An acetyltransferase surface that mixes acidic and basic side chains with aromatic and aliphatic ones poses a chemical problem: a binder has to cover the nonpolar groups without stranding nearby charges. Here the target was a GCN5-related N-acetyltransferase from Marinomonas, and the partner was a 90-residue minibinder.

Target: MTPILRTTELIDIDKITALNCMSNPFPWSDRLIKESILNRVSWVLESTSNDSDDGKVVAWLVASSICGQSELELVLVDKAERRKGYAESLLLVWKQWALEHQHDELQLEVRESNNGAIRLYKKMGFEEVGRRKNYYTNDSGKEAACLMSLFLK

Starting binder: MSLRFEEYGGSVKEFLRDQLENLREAAERGDRIARMLIGRIAPLVERAPEDESIEEKIAYLEEALEAVKGMSFSAERDIIQAIEELEAQL

The predicted pose of the binder on its target:
Amino acid sequence: MTPILRTTELIDIDKITALNCMSNPFPWSDRLIKESILNRVSWVLESTSNDSDDGKVVAWLVASSICGQSELELVLVDKAERRKGYAESLLLVWKQWALEHQHDELQLEVRESNNGAIRLYKKMGFEEVGRRKNYYTNDSGKEAACLMSLFLK
Amino acid sequence: MSLRFEEYGGSVKEFLRDQLENLREAAERGDRIARMLIGRIAPLVERAPEDESIEEKIAYLEEALEAVKGMSFSAERDIIQAIEELEAQL
Repeated sequence: MTPILRTTELIDIDKITALNCMSNPFPWSDRLIKESILNRVSWVLESTSNDSDDGKVVAWLVASSICGQSELELVLVDKAERRKGYAESLLLVWKQWALEHQHDELQLEVRESNNGAIRLYKKMGFEEVGRRKNYYTNDSGKEAACLMSLFLK
Repeated sequence: MSLRFEEYGGSVKEFLRDQLENLREAAERGDRIARMLIGRIAPLVERAPEDESIEEKIAYLEEALEAVKGMSFSAERDIIQAIEELEAQL
């Protein structure tokens, strides 16, 4: 079954919190999730499971929009639903939305070790514009964030 | 997860100084929001307390949060996470 892609609604808070708890290796606080839903642009992919009356949020993307710049704040995919193109689907909707709303730049930060995500972002046209040393923690200590931008015409 | 507040030795000043340096680097790359935020954050770094209770550190970070709210998600996120880390110590 192909999940339904739609804009996030306030009623999604509990389902997004569940996704974050189960599938985010560095979970956001409930406060940060709520603030992001209320004050940002975001989209969900919602499963139409045969076993549930309620849909399940299997992916979520949230981004800011300020002064023609949009920053990716988080993209989550349910760990059981990965490698189905869901992250890419959400990223494309974000890019199209940004174009329609007269943005001239998309921005993101990603762990330097996350080669899969970096490859996806490069495929979409992002390029590295900088690094923040020791920005992220990991099991062996700290690692840099790779700062990437996609310049829109 | 961004660098935890504890990595700054419990110092609000050092934490905010790092935020300010990140904003300066972004402004050098042409980030318009970062350029606007330098003026709001730099005075907060200068006035930041050095020896305060956990409650006073939280209050000061809430002031810094208000200065960036609605302007930069990454700055908001980092400050909120610092506040939550301090609140966990209460």

All structures, and all verdicts on whether binding rose, fell or held, came from computation rather than experiment. Each variant carried several binder substitutions and was compared with the reference, the best design up to that point.

## Variant 1: N22D, M71V, F73P

Predicted affinity was essentially unchanged. D22 added a salt bridge to target R132. In loop position 73, proline traded phenylalanine's contacts with target W28, L32 and E73 for R40, S64 and I66, while V71 stayed peripheral. Binder R77 switched acidic partners from target E109 to E73, and binder E76 lost target R40, so gains and losses may have cancelled.

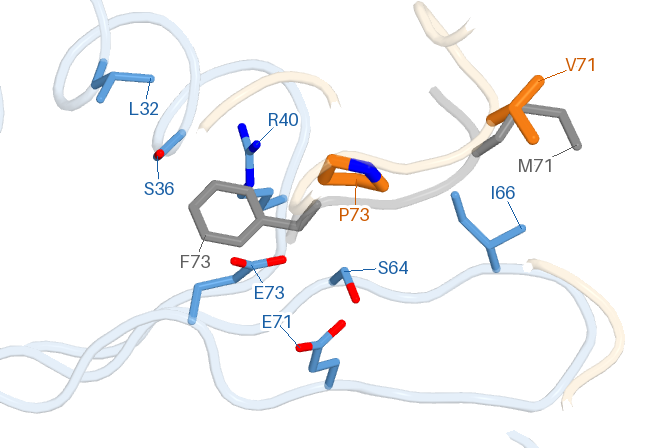
F73P and M71V near target R40, S64 and I66, with old side chains gray, new ones orange and target residues blue. Dashes in these pictures mark polar contacts in a single prediction; only those that persist from model to model count as bonds in the text.

## Variant 2: N22Q, G30Y, E62D

This variant ranked far worse, with no reliable pose. Binder G30 had sat in a loop grazing target Q69, where tyrosine may not fit. Shortening binder E62 could also have strained its salt bridge to target R31.

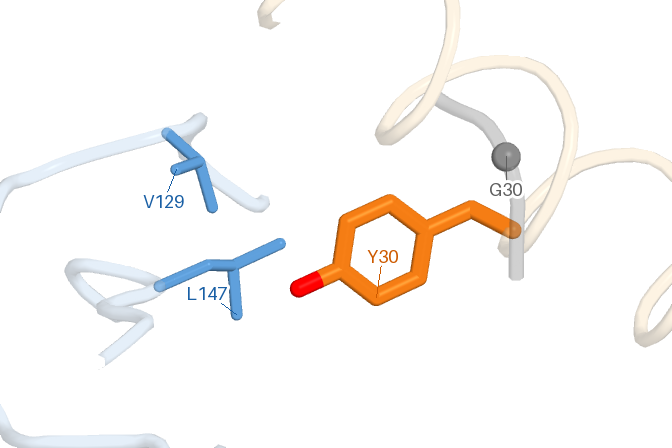
G30Y overlaid on the reference pose, with target V129 and L147.

## Variant 3: I33L, M71V, F73P

The modelled interaction held steady. L33 kept isoleucine's contacts with target I66 and Q69 and added C67. P73 again rested against target S64 and I66, and binder R77 paired with target E73. An aromatic ring at binder position 73 appeared dispensable.

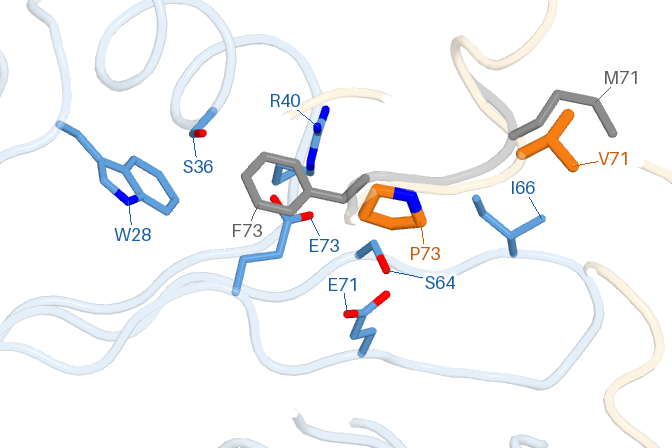
F73P and M71V beside target W28, S64 and I66.

## Variant 4: G30E, R32T, S72V

Predicted affinity decreased sharply, and no dependable pose emerged. Binder R32 had hydrogen-bonded to the target's C67 backbone and formed a salt bridge with D104. Threonine has neither the reach nor the charge for that, although the other substitutions may have contributed.

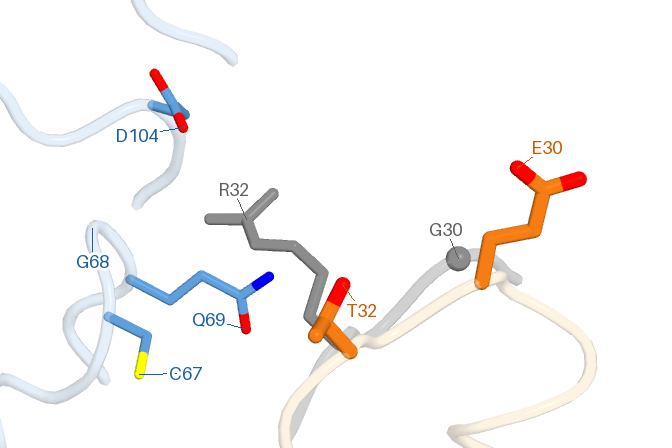
R32T and G30E with target C67, Q69 and D104.

## Variant 5: L3F, N22W, L65Q

The ranking hardly moved. F3 lay against target Y135 but lacked leucine's backbone hydrogen bond to it, while binder S2 gained one to target T137. W22 covered target R132 and L147, suggesting room for bulk there. Q65 made no lasting contact.

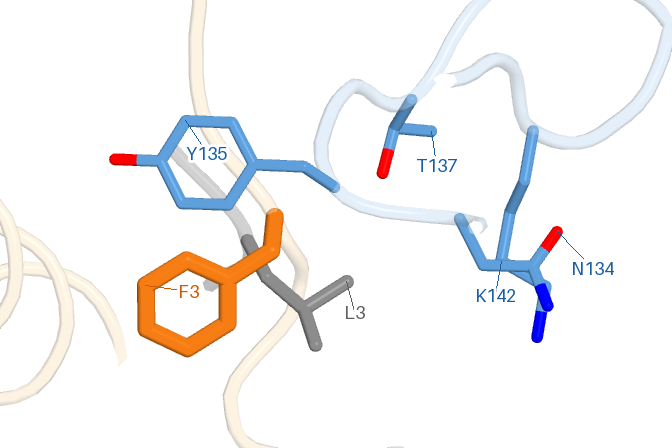
L3F near target Y135, T137 and K142.

## Variant 6: E62N, M71F, R77K

Predicted affinity stayed level. N62 gave up the salt bridge to target R31, and F71 only brushed target I66. K77 lost arginine's polar links to target E109 and Y135 but lay against W28 and L32, so a long cationic chain seemed sufficient in this helix position.

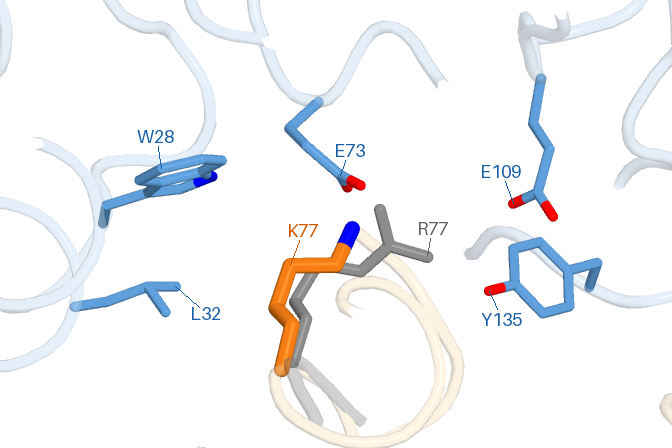
R77K among target W28, L32, E109 and Y135.

## Variant 7: M1I, R32Y, L65I

The modelled interaction got weaker, and the pose became uncertain. Binder M1 and L65 had touched the target only lightly. The likelier cause was R32Y, since tyrosine cannot form a salt bridge with target D104.

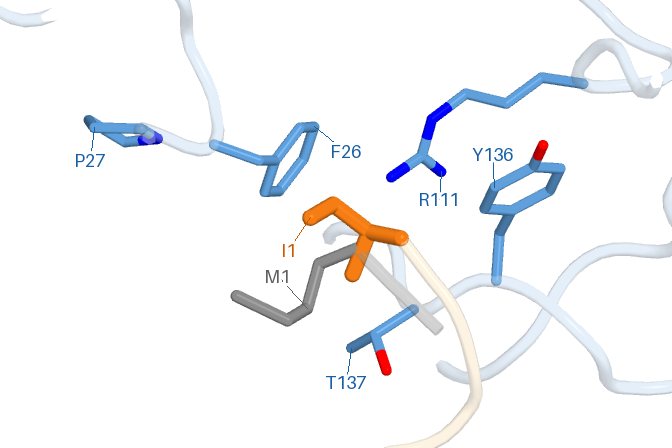
M1I near target F26, R111 and Y136.

## Variant 8: M1I, F73Y, D78I

Predicted affinity increased, making this the new reference. Y73 lay against target N39, R40, S64 and I66, with a backbone hydrogen bond to R40. Binder R77 moved onto target W28 and E73, and binder I80 met target L32. I78 lost aspartate's hydrogen bond to target Y135, which I1 barely reached. Variant 1 had rearranged similarly without benefit, so these contacts did not fully explain the gain.

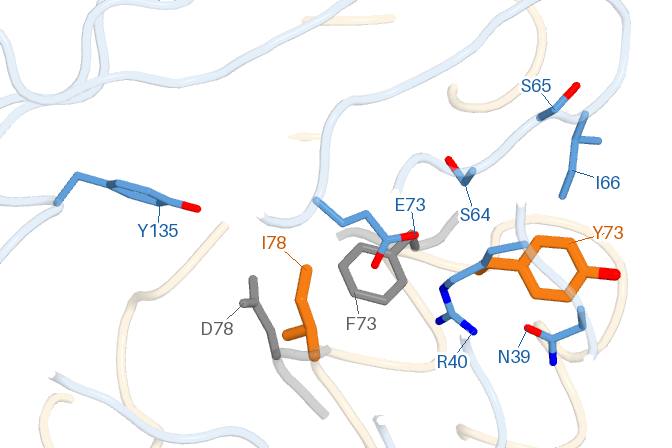
F73Y and D78I with target N39, R40, I66 and Y135.

## Variant 9: M71K, S74N, I80R

These substitutions ranked far worse and left no trustworthy pose. Binder I80 had rested on target R31 and L32, where arginine would bring like charges together. S74N may also have disturbed serine's hydrogen bond to target E71.

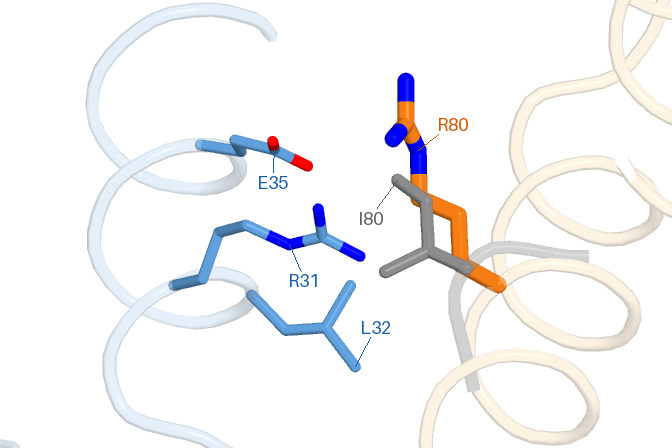
I80R beside target R31, L32 and E35.

## Variant 10: L3D, I33L, Y73W

The modelled interaction got much weaker. W73 only skimmed the target, losing tyrosine's close packing and the backbone bond to R40, perhaps because indole was too large. L33 lost target Q69. A backbone bond from D3 to target Y135 and restored salt bridges elsewhere did not compensate.

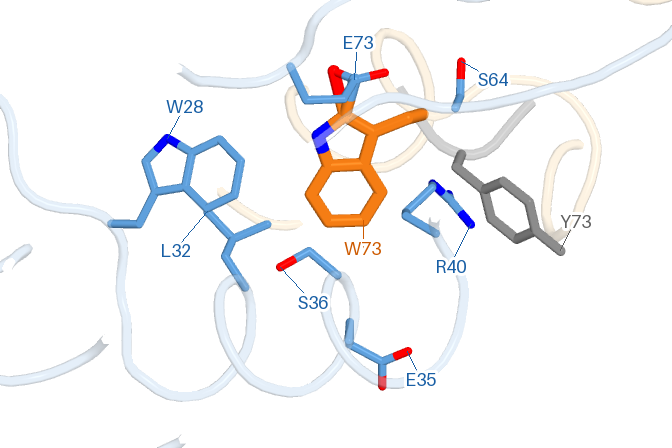
Y73W near target R40, S64 and E73.

## Variant 11: E7H, Q19E, Y73N

Predicted affinity increased greatly, and this became the reference. In the first helix, H7 exchanged a salt bridge with target K142 for packing against it and a hydrogen bond to the N134 backbone. In the second, E19 paired with target R132, as did binder D18, plausibly satisfying that cation better. N73 kept the backbone bond to target R40 and contact with I66, and binder E76 no longer crowded the like charge of target E35. No substitution could be credited alone.

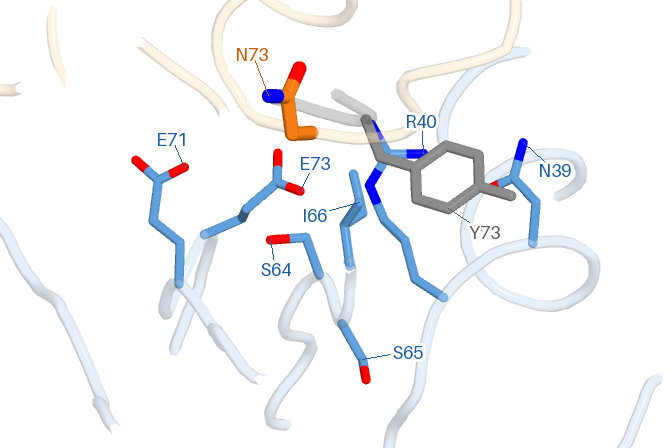
Y73N with target N39, R40 and I66.

## Variant 12: E19Y, R29E, G30Q

The design ranked far worse and had no credible pose. E19Y removed a charge partner for target R132, R29E reversed the charge of a side chain lying on target V129, and G30Q replaced the loop glycine. Any could have been responsible.

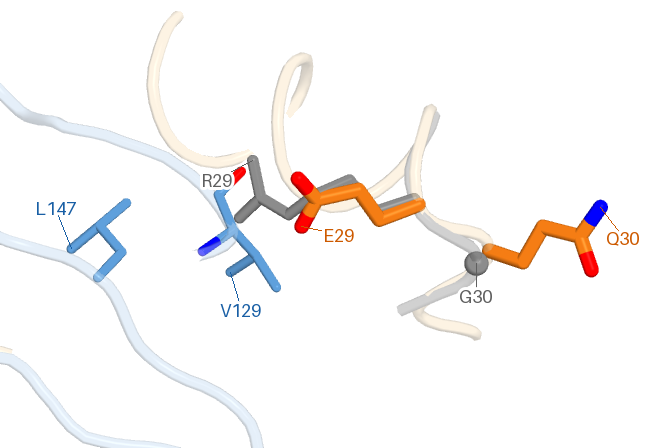
R29E and G30Q overlaid on the reference pose, with target V129 and L147.

## Variant 13: L3F, R29N, S72L

A large decrease in predicted affinity followed. N29 hydrogen-bonded to the target's V129 backbone, L72 gained a backbone bond to target S64, and F3 stayed marginal. However, binder D18 lost target R132 and binder N73 lost its bond to target R40, which may have outweighed the additions.

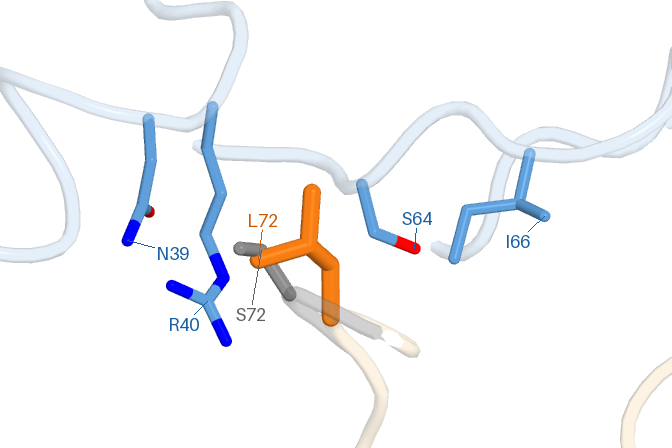
S72L near target N39, R40 and S64.

## Variant 14: R4L, R32M, E84Q

The modelled interaction weakened severely, with no convincing pose. Methionine mimics binder R32's aliphatic stem but not its polar bonds to target C67 and D104. Binder R4 had packed on target Y135 and binder E84 had hydrogen-bonded to target S29, so the cause was ambiguous.

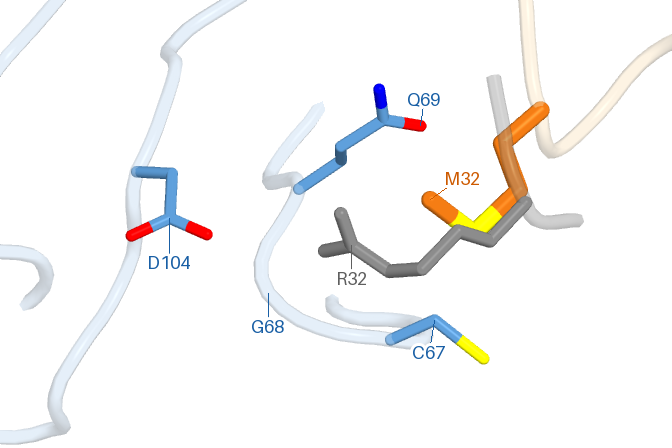
R32M beside target C67, Q69 and D104.

## Variant 15: H7Q, E25P, R77Y

This combination ranked far worse, its placement unresolved. Y77 could not keep arginine's salt bridge to target E73, and Q7 lacked the ring that had met target N134 and K142. Proline at position 25 may also have distorted the binder's second helix.

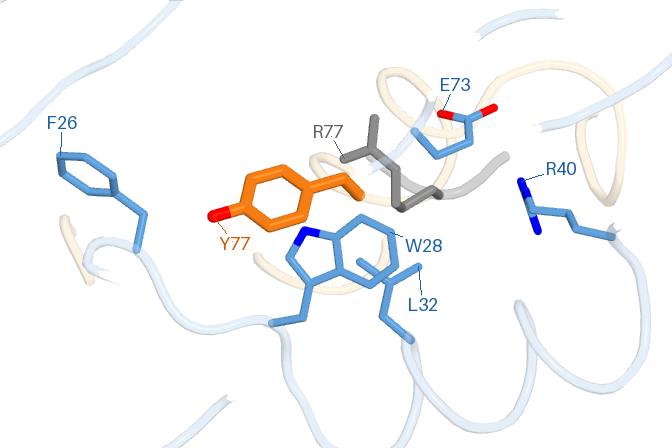
R77Y among target W28, L32 and E73.

## Variant 16: R4I, H7Q, E84Q

Predicted affinity fell steeply, and no firm pose was found. Removing binder R4 should have eased repulsion from target R132. Its packing on target Y135, or the hydrogen bonds of binder H7 and E84, may have mattered more.

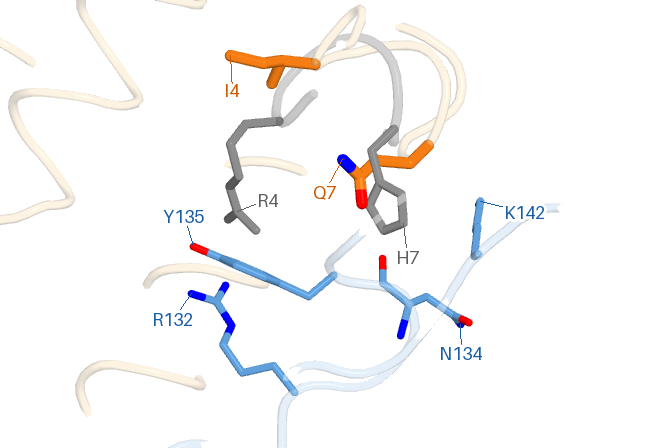
H7Q and R4I overlaid on the reference pose, with target R132, N134, Y135 and K142.

## Variant 17: E76D, R77E, Q81R

The ranking was far worse, again without a reliable pose. R77E put an acid where arginine had paired with target E73, a likely repulsion. E76D shortened the partner of target R40, and Q81R added charge against nonpolar target L32.

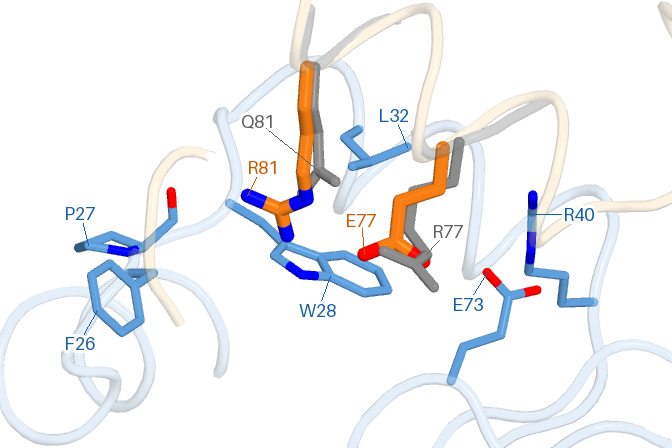
R77E and Q81R overlaid on the reference pose, with target W28, L32 and E73.

## What the predictions favored

The best design was variant 11, which ranked far better than the start and had a confidently modelled interface. It carried M1I, E7H, Q19E, F73N and D78I.

Final binder: ISLRFEHYGGSVKEFLRDELENLREAAERGDRIARMLIGRIAPLVERAPEDESIEEKIAYLEEALEAVKGMSNSAERIIIQAIEELEAQL

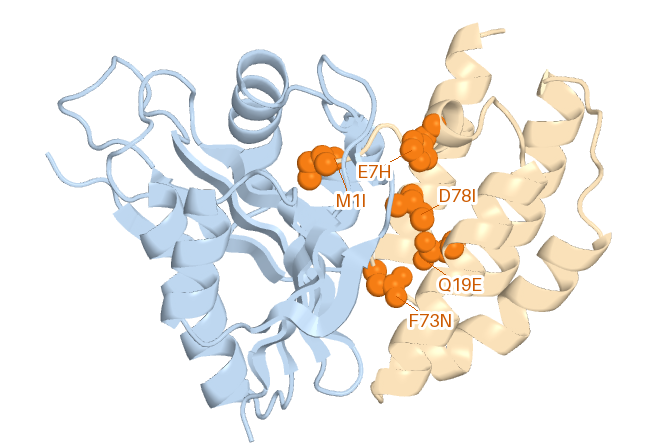
The final complex, with the target pale blue, the binder pale orange and side chains differing from the start as orange spheres.

Because substitutions came in groups, these preferences were inferences. The predictions favored binder R32 against target C67, Q69 and D104, and a long cation at binder 77 beside target W28, L32 and E73. They also favored acids at binder 18 and 19 for target R132, histidine at 7 for target N134 and K142, and an aliphatic residue at 33 on target I66. Binder 73 accepted several side chains, and both improved designs bonded its backbone to target R40. Binder S74, E76 and E84 supplied polar partners for target E71, R40 and S29.

Changes to avoid, judging from the poorer variants, were replacing binder G30 or R32, removing the positive charge at 77, placing tryptophan at 73, and putting arginine near target R31 and L32.